The site on the replication terminator protein posed a twofold chemical problem: a β-strand edge whose backbone needed hydrogen-bond partners, and beside it a largely hydrophobic surface, lined by helices, to be shielded from water.

The target sequence: MSVRPITDTLRLLDGGAFMDRCSDELAALVKAVEGTGKSGKLSITLALKTVGNGAVQITPTVAAAVPEPKPDTTLLWATVEGNLVVDNPAQQKLDLRQVDTRPAELRTAS

The starting 63-residue minibinder: SDDDDDEYEFTREIEAPRGAGEVLILTIRVKVDGGPSESEIERAESLLDALEDFLLELAEELS

Computed backbone of the complex, before any changes:
Amino acid sequence: MSVRPITDTLRLLDGGAFMDRCSDELAALVKAVEGTGKSGKLSITLALKTVGNGAVQITPTVAAAVPEPKPDTTLLWATVEGNLVVDNPAQQKLDLRQVDTRPAELRTAS
Amino acid sequence: SDDDDDEYEFTREIEAPRGAGEVLILTIRVKVDGGPSESEIERAESLLDALEDFLLELAEELS
């Protein structure tokens, strides 16, 4: 045989796992792009090193930058004990702003 | 010395559109240690071509 298809060489890499990983990563990336509406990236590197006597060492690397959904912002209220709760303890007073007579506690409000 | 500066890199970056302006970016790198000969250059370019074709065909089938 005087010429061998390069695709046969790719299938030999990492005992066949390299091509499987490329397929799996690309499929996952396509689904993530479609599901999030964000762009994604697949990066493949083949490092070739001639190691003498006509032998070539190939080291494959596959990496994906998979887009993820942006998390929602969560609004929590701090209690006087320092806990964070999902309901404002003073819910009926949410629209009111009261002037506080404790001036030492006004460091961030103005 | 670190001989990393003698490494040669052949790179392709392909953008596969996925509809409403989103893209799938495919980056393929073939790195060759040392100063590549003509046959090593041809090998690197063949690997780039084969990977590009494979990835584009697969991405098209998945769309």
């Amino acid at each position: 045989m005087s010429v061998r298809p390069i695709t046969d060489t790719l299938r030999l890499l990492d005992g066949g796992a390299f091509m499987d990983r490329c397929s799996d990563e690309l499929a996952a990336l396509v689904k993530a792009v479609e599901g999030t509406g964000k762009s994604g990236k697949l990066s493949i590197t083949l490092a070739l090193k001639t190691v003498g006597n006509g032998a070539v060492q190939i080291t494959p690397t596959v990496a994906a930058a998979v887009p993820e959904p942006k998390p929602d912002t969560t609004l929590l209220w701090a209690t006087v004990e320092g806990n964070l709760v999902v309901d404002n303890p003073a819910q009926q007073k949410l629209d009111l702003r009261q002037v506080d007579t404790r001036p030492a506690e006004l460091r961030t409000a103005s | 010395s670190d001989d990393d500066d003698d490494e040669y890199e052949f790179t392709r970056e392909i953008e596969a559109p996925r509809g409403a302006g989103e893209v799938l970016i495919l980056t393929i790198r073939v790195k060759v240690d040392g100063g590549p000969s003509e046959s090593e250059i041809e090998r690197a370019e063949s690997l780039l071509d084969a990977l590009e074709d494979f990835l584009l065909e697969l991405a098209e089938e998945l769309s």

All structures and binding effects here were computed, not measured, and may be mistaken. The binder's second strand paired with target G40 through L48, while its helix ran from target I6 across to V30. Each candidate was built on the best design so far, the parent sequence, and mutation positions always refer to the binder.

The first candidate combined L to E at position 24, L to R at 26 and D to S at 33 in the strand with R to Y at 43 in the helix. The leucines had touched target L26, L29 and L42, the other two L48. The predicted effect was a large impairment. Both leucines' hydrophobic contacts vanished and the arginine landed beside target K41, so lost packing and charge repulsion probably contributed.

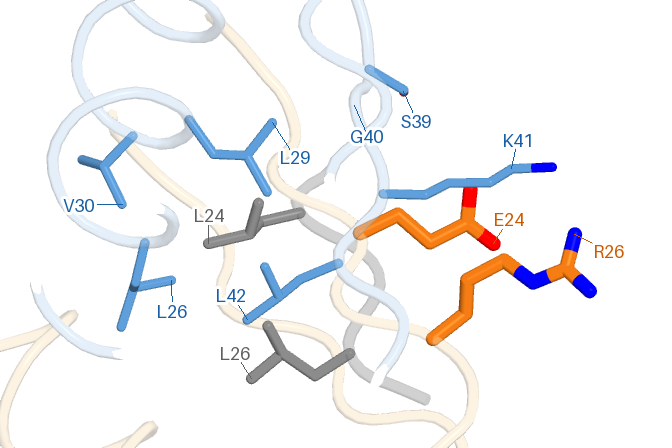
L to E at position 24 and L to R at 26 near target L26, L29, K41 and L42, with old side chains gray, new ones orange and target residues blue. Here and below, any dashes link polar atoms that lie close in one sampled model; a bond that most other predictions lack is treated as absent in the text.

Next came L to N at position 62, where the helix end rested on target L26, A27 and V30. The modeled complex suggested essentially unchanged binding. Asparagine kept the latter two contacts, and this terminal position was perhaps exposed enough to tolerate an amide.

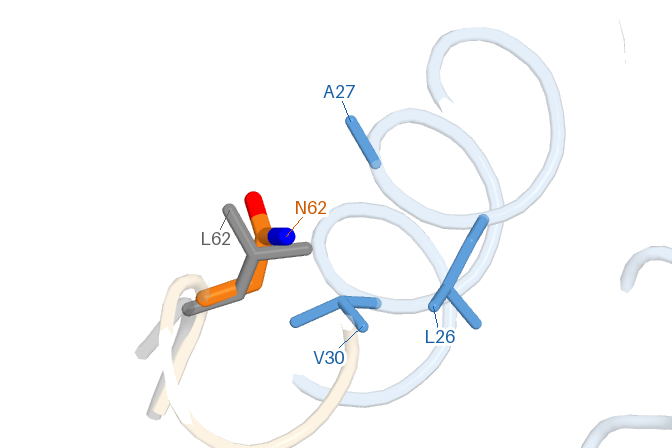
L to N at position 62 beside target L26, A27 and V30.

Another candidate joined I to N at position 25, against target K41, with three helix mutations: A to D at 50, over target I6, and L to F at both 55 and 58, over I44, S23 and L26. Predicted binding suffered badly. The aspartate lost target I6 while the others kept their partners; charge near a nonpolar patch or aromatic crowding could have been responsible.

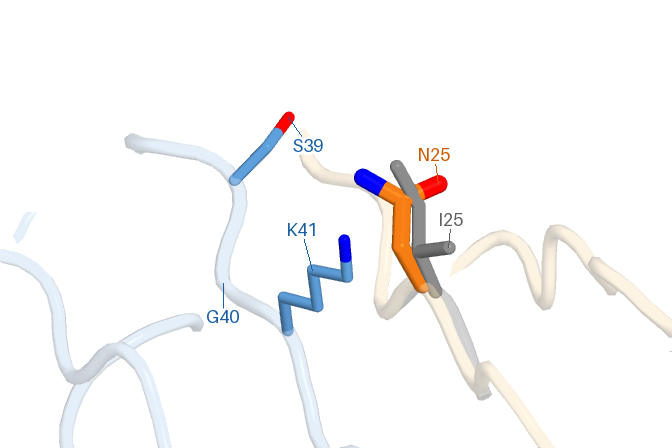
I to N at position 25 beside target S39, G40 and K41.

V to K at position 30 replaced a strand residue lying against target L48. It was predicted to lower affinity sharply. No reliable bound arrangement emerged, plausibly because a charge would have been buried among leucines.

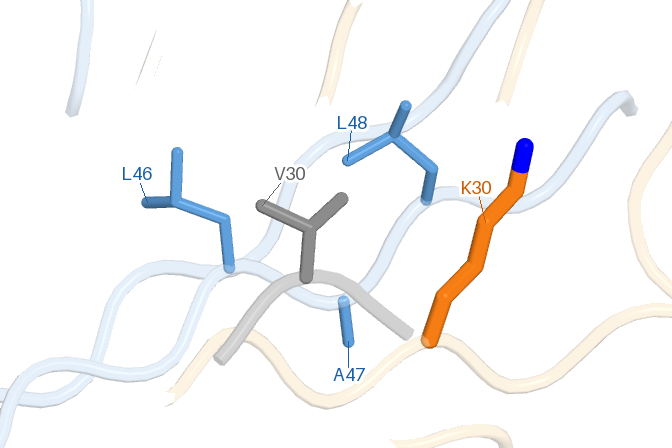
V to K at position 30, laid onto the parent's pose near target L46, A47 and L48.

V to A at position 23, whose backbone bonded to target S39 and G40, came with L to A at 47, F to Y at 54 and L to N at 62. Those helix residues had covered target I6, L10, L46, L48, M19 and the patch around A27. The set was computed to be strongly affinity-lowering, and the binder could not be placed with confidence. Shrinking the well-connected binder L47 was one suspect, though untested alone.

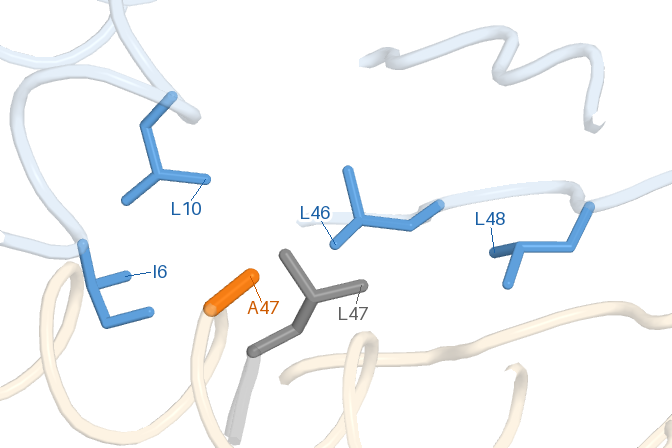
L to A at position 47 with target I6, L10, L46 and L48.

E to A at position 22 shortened a strand residue touching the target loop at G37 and K38. This was a probable improvement in modeled binding, and it became the parent sequence. Alanine retained only the K38 contact. The contacts did not explain the gain, though the cost of partly desolvating a carboxylate may have been spared.

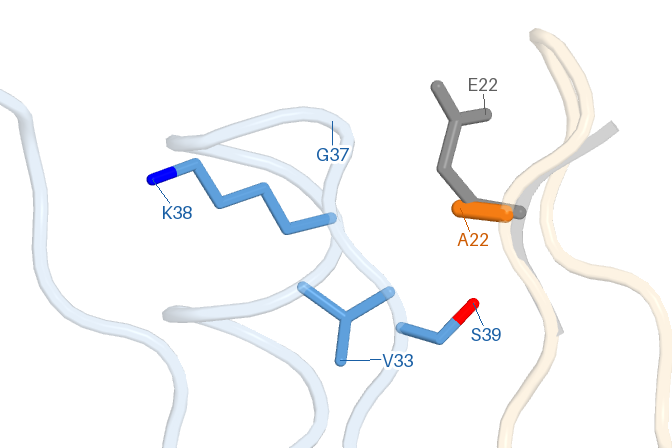
E to A at position 22 near target G37 and K38.

T to V at position 27 exchanged a hydroxyl for a methyl beside target S43. The model suggested much looser binding. Valine kept the backbone bonds to target L42 and I44 and leaned toward K41. Binder R18 lost its salt bridge to target E34, but nothing local clearly accounted for so large a drop.

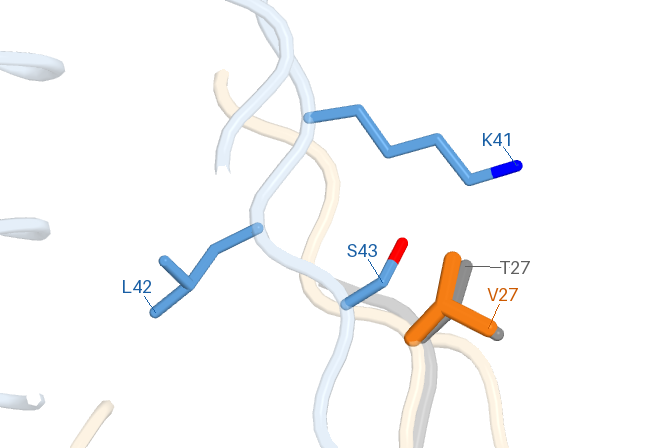
T to V at position 27 beside target K41, L42 and S43.

The next candidate carried I to F at position 25, T to Y at 27 and K to M at 31, which had faced target K41, S43 and T45, plus A to S at 59, which had grazed L26. Computed binding suffered heavily. Strand pairing survived, both rings met target K41, and methionine moved to A47. Two neighboring aromatics may have crowded that face of the sheet.

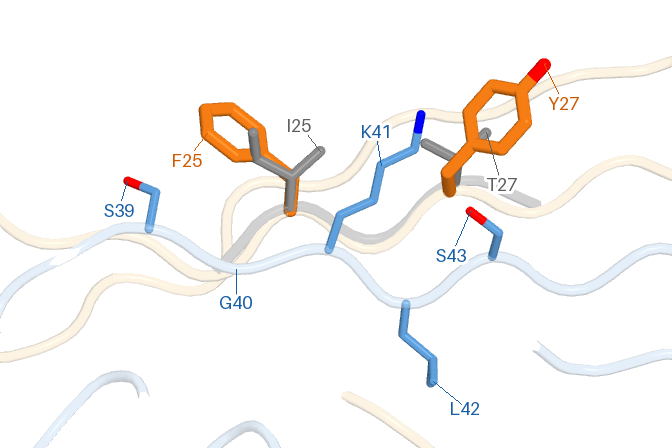
T to Y at position 27 and I to F at 25 near target K41 and S43.

A to V at position 22, L to Y at 24, K to Y at 31 and L to F at 58 altered residues that together touched target K38, L26, L29, T45 and S23. Predicted affinity declined from the parent's. The binder shifted, its V23 and I25 now bonding to target L42 and I44, and the salt bridge was lost. The added bulk seemed to favor a strand register slipped by two residues.

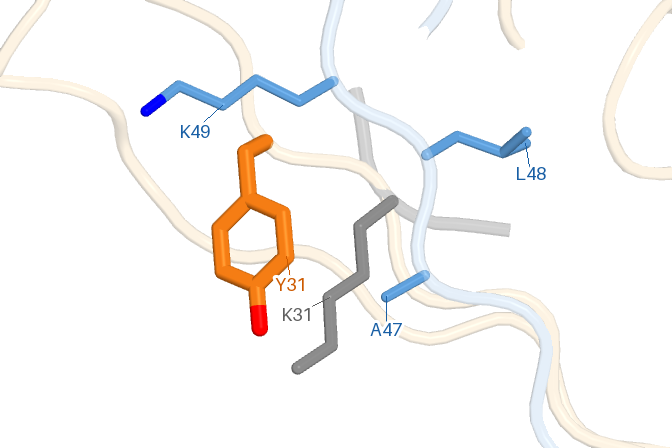
K to Y at position 31 near target A47, L48 and K49, with the parent laid onto the new pose.

L to I at position 24 moved the branch point of a side chain resting on target L26 and L29. It was modeled as affinity-preserving and was not kept. Isoleucine also reached target V30 and V33, but contacts with K38 and K49 lapsed elsewhere. Either aliphatic shape apparently served.

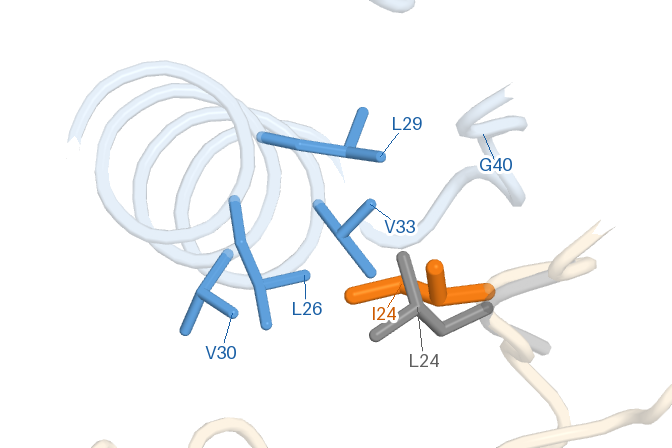
L to I at position 24 among target L26, L29, V30 and V33.

L to F at position 51 enlarged a mid-helix residue seated against target L10, F18 and L46. The prediction was a severe impairment. The ring met target M19 and I44 instead, suggesting that it could not fit the leucine's niche.

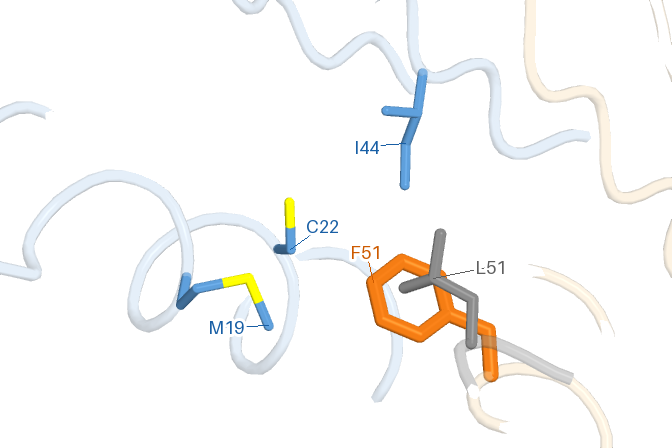
L to F at position 51 near target M19, C22 and I44, with the parent laid onto the new pose.

L to S at position 24 returned to the leucine on target L26 and L29. The modeled complex pointed to far weaker binding. Serine only brushed target V33 and G40, and binder V23 lost its backbone bond to G40. Taken with the glutamate and isoleucine candidates, this implied a need for aliphatic bulk here.

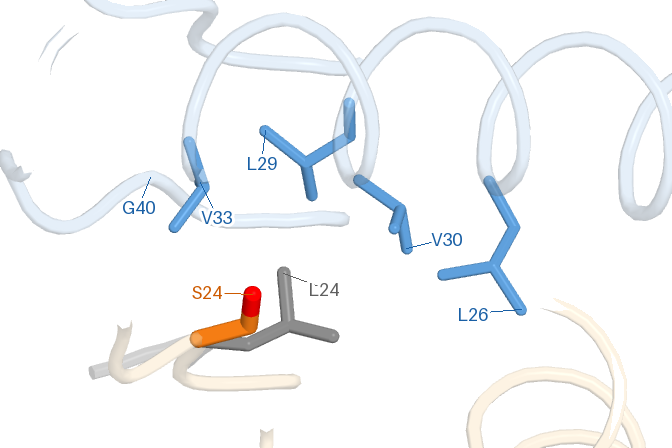
L to S at position 24 near target L26, L29, V33 and G40.

L to D at position 51 put a carboxylate where leucine had met target L10, F18 and L46. Predicted binding suffered greatly, and no dependable complex was obtained. Burying an unpaired charge there was presumably too costly.

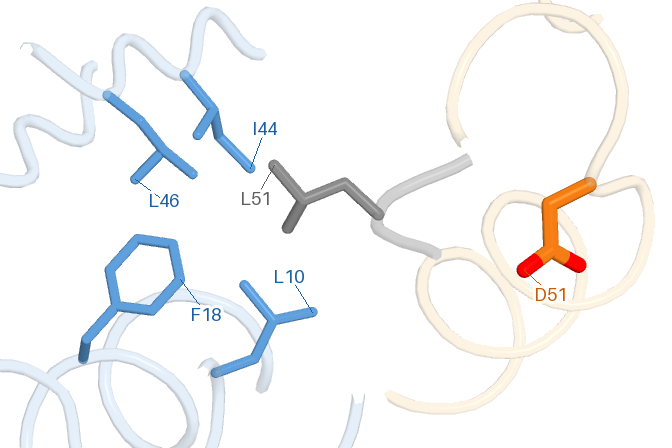
L to D at position 51, laid onto the parent's pose among target L10, F18, I44 and L46.

S to R at position 46 lengthened a helix residue touching target I6. Computed affinity showed no real departure from the parent's. Arginine scarcely reached that isoleucine, and probably left its charge in solvent.

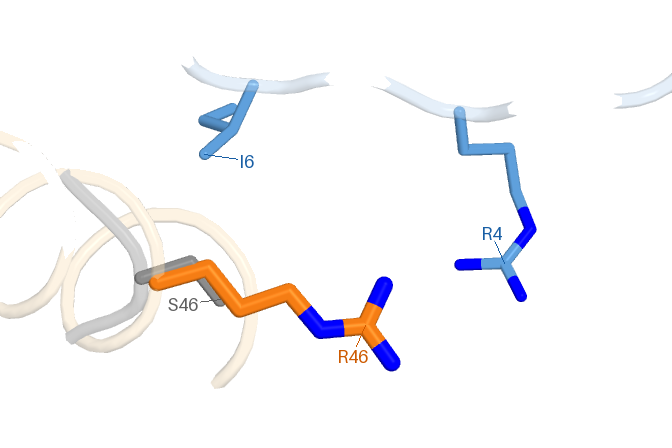
S to R at position 46 near target R4 and I6.

A to I at position 59 enlarged a helix residue that had only skimmed target L26. It was predicted to enhance affinity and joined A22 in the parent sequence. Isoleucine now rested against that leucine, likely filling spare space, although binder L47 lost target L10 and binder L62 lost target V30.

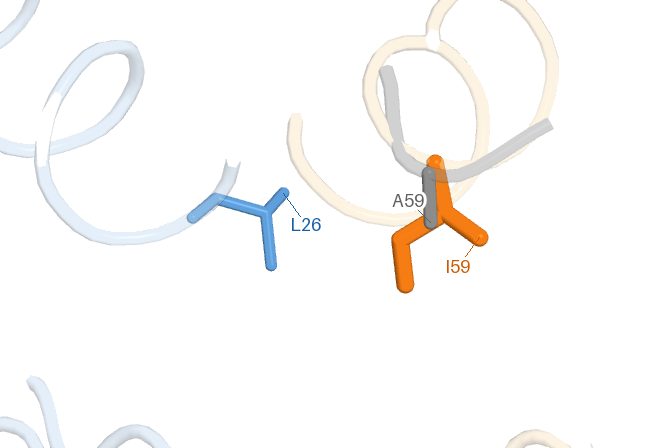
A to I at position 59 beside target L26.

Then came T to V at position 27, V to I at 32, L to F at 47 and L to T at 58. The first had paired with target L42 and I44, the second had grazed L48, and the leucines had covered I6, L46 and L48, and S23 and L26, respectively. The computed result was a probable improvement, and all four entered the parent sequence.

Phenylalanine added target T9, L10 and I58, threonine kept only L26, valine met K41, and isoleucine stayed marginal. Fuller packing by the ring was an attractive explanation, but no mutation could be credited individually. Valine at 27 had fared poorly alone, so its cost was either outweighed or dependent on context.

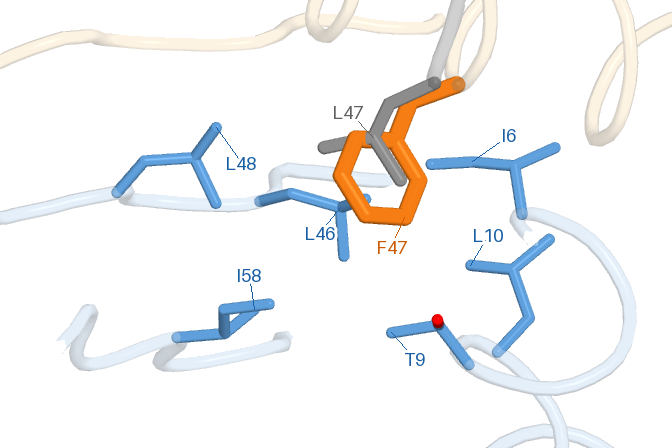
L to F at position 47 among target I6, T9, L10, L46, L48 and I58.

L to F at position 55 changed a helix residue nestled against target L26, L42 and I44. The model suggested considerably looser binding. The ring kept those partners and added target C22, so the contacts alone offered no reason. Overpacking would fit both this result and the earlier combination containing this mutation.

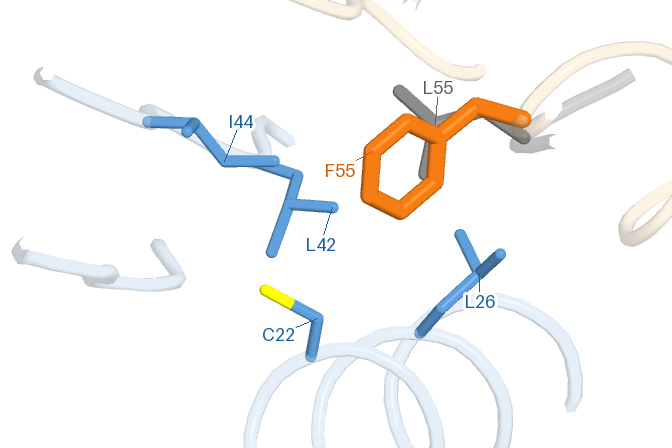
L to F at position 55 among target C22, L26, L42 and I44.

R to M at position 18 replaced the first-strand partner of target E34. It came with R to T at 29 and K to E at 31, both on target T45, and F to M at 47, in the pocket by target I6. Predicted binding was about unaffected, and the parent stayed. Binder M18 touched target V30 and V33 without a salt bridge, the second strand held, and binder M47 gave up target T9, L10 and I58. Neither bridge nor ring seemed indispensable, though the mutations may have offset one another.

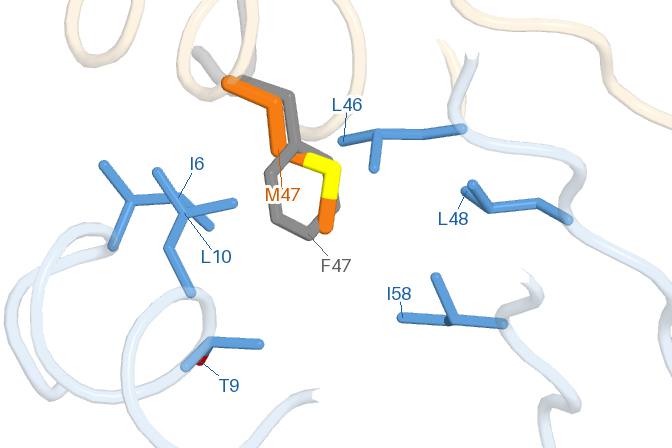
F to M at position 47 with target I6, T9, L10, L46, L48 and I58.

R to T at position 29 was also tried alone, where arginine had lain on target T45 and paired with I44 and L46. Expected affinity stayed level with the parent's, and the mutation was not kept. Threonine preserved all those contacts, suggesting that the backbone mattered more than the charge.

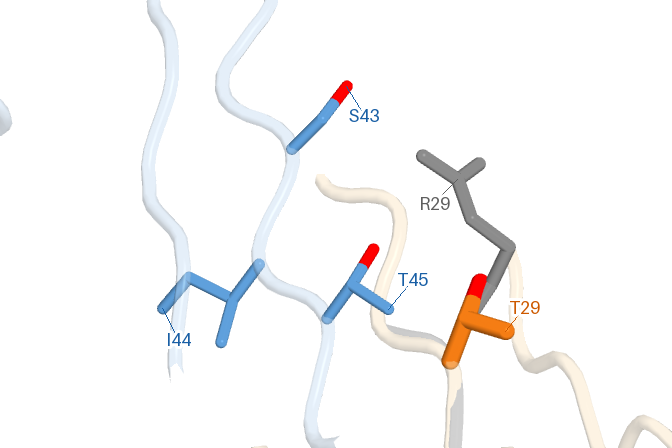
R to T at position 29 beside target S43, I44 and T45.

The best design overall was: SDDDDDEYEFTREIEAPRGAGAVLILVIRVKIDGGPSESEIERAESFLDALEDFLLETIEELS

It carried E to A at position 22, T to V at 27, V to I at 32, L to F at 47, L to T at 58 and A to I at 59. Its interface was modeled with confidence, and it was predicted to bind far better than the starting design.

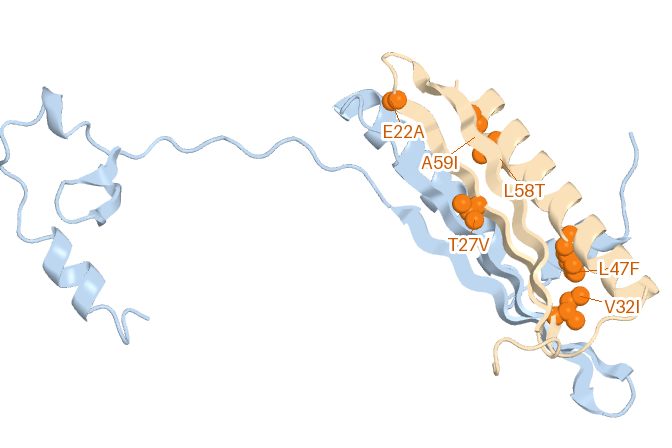
The final complex, with the target pale blue, the binder pale orange and side chains that differ from the start as orange spheres.

The predictions favored a binder whose positions 23 through 33 paired in register with target G40 through L48, backed by fitted hydrophobic side chains: leucine or isoleucine at 24, leucine at 26, valine at 30, and leucine rather than phenylalanine at 51 and 55. They also favored alanine over glutamate at 22, isoleucine over alanine at 59 and, on evidence from combinations only, a large nonpolar residue at 47. Positions 29, 46 and 62 tolerated the polar replacements tried. What they argued against was charged or small polar residues in the hydrophobic seam, and aromatic rings where leucine already fitted.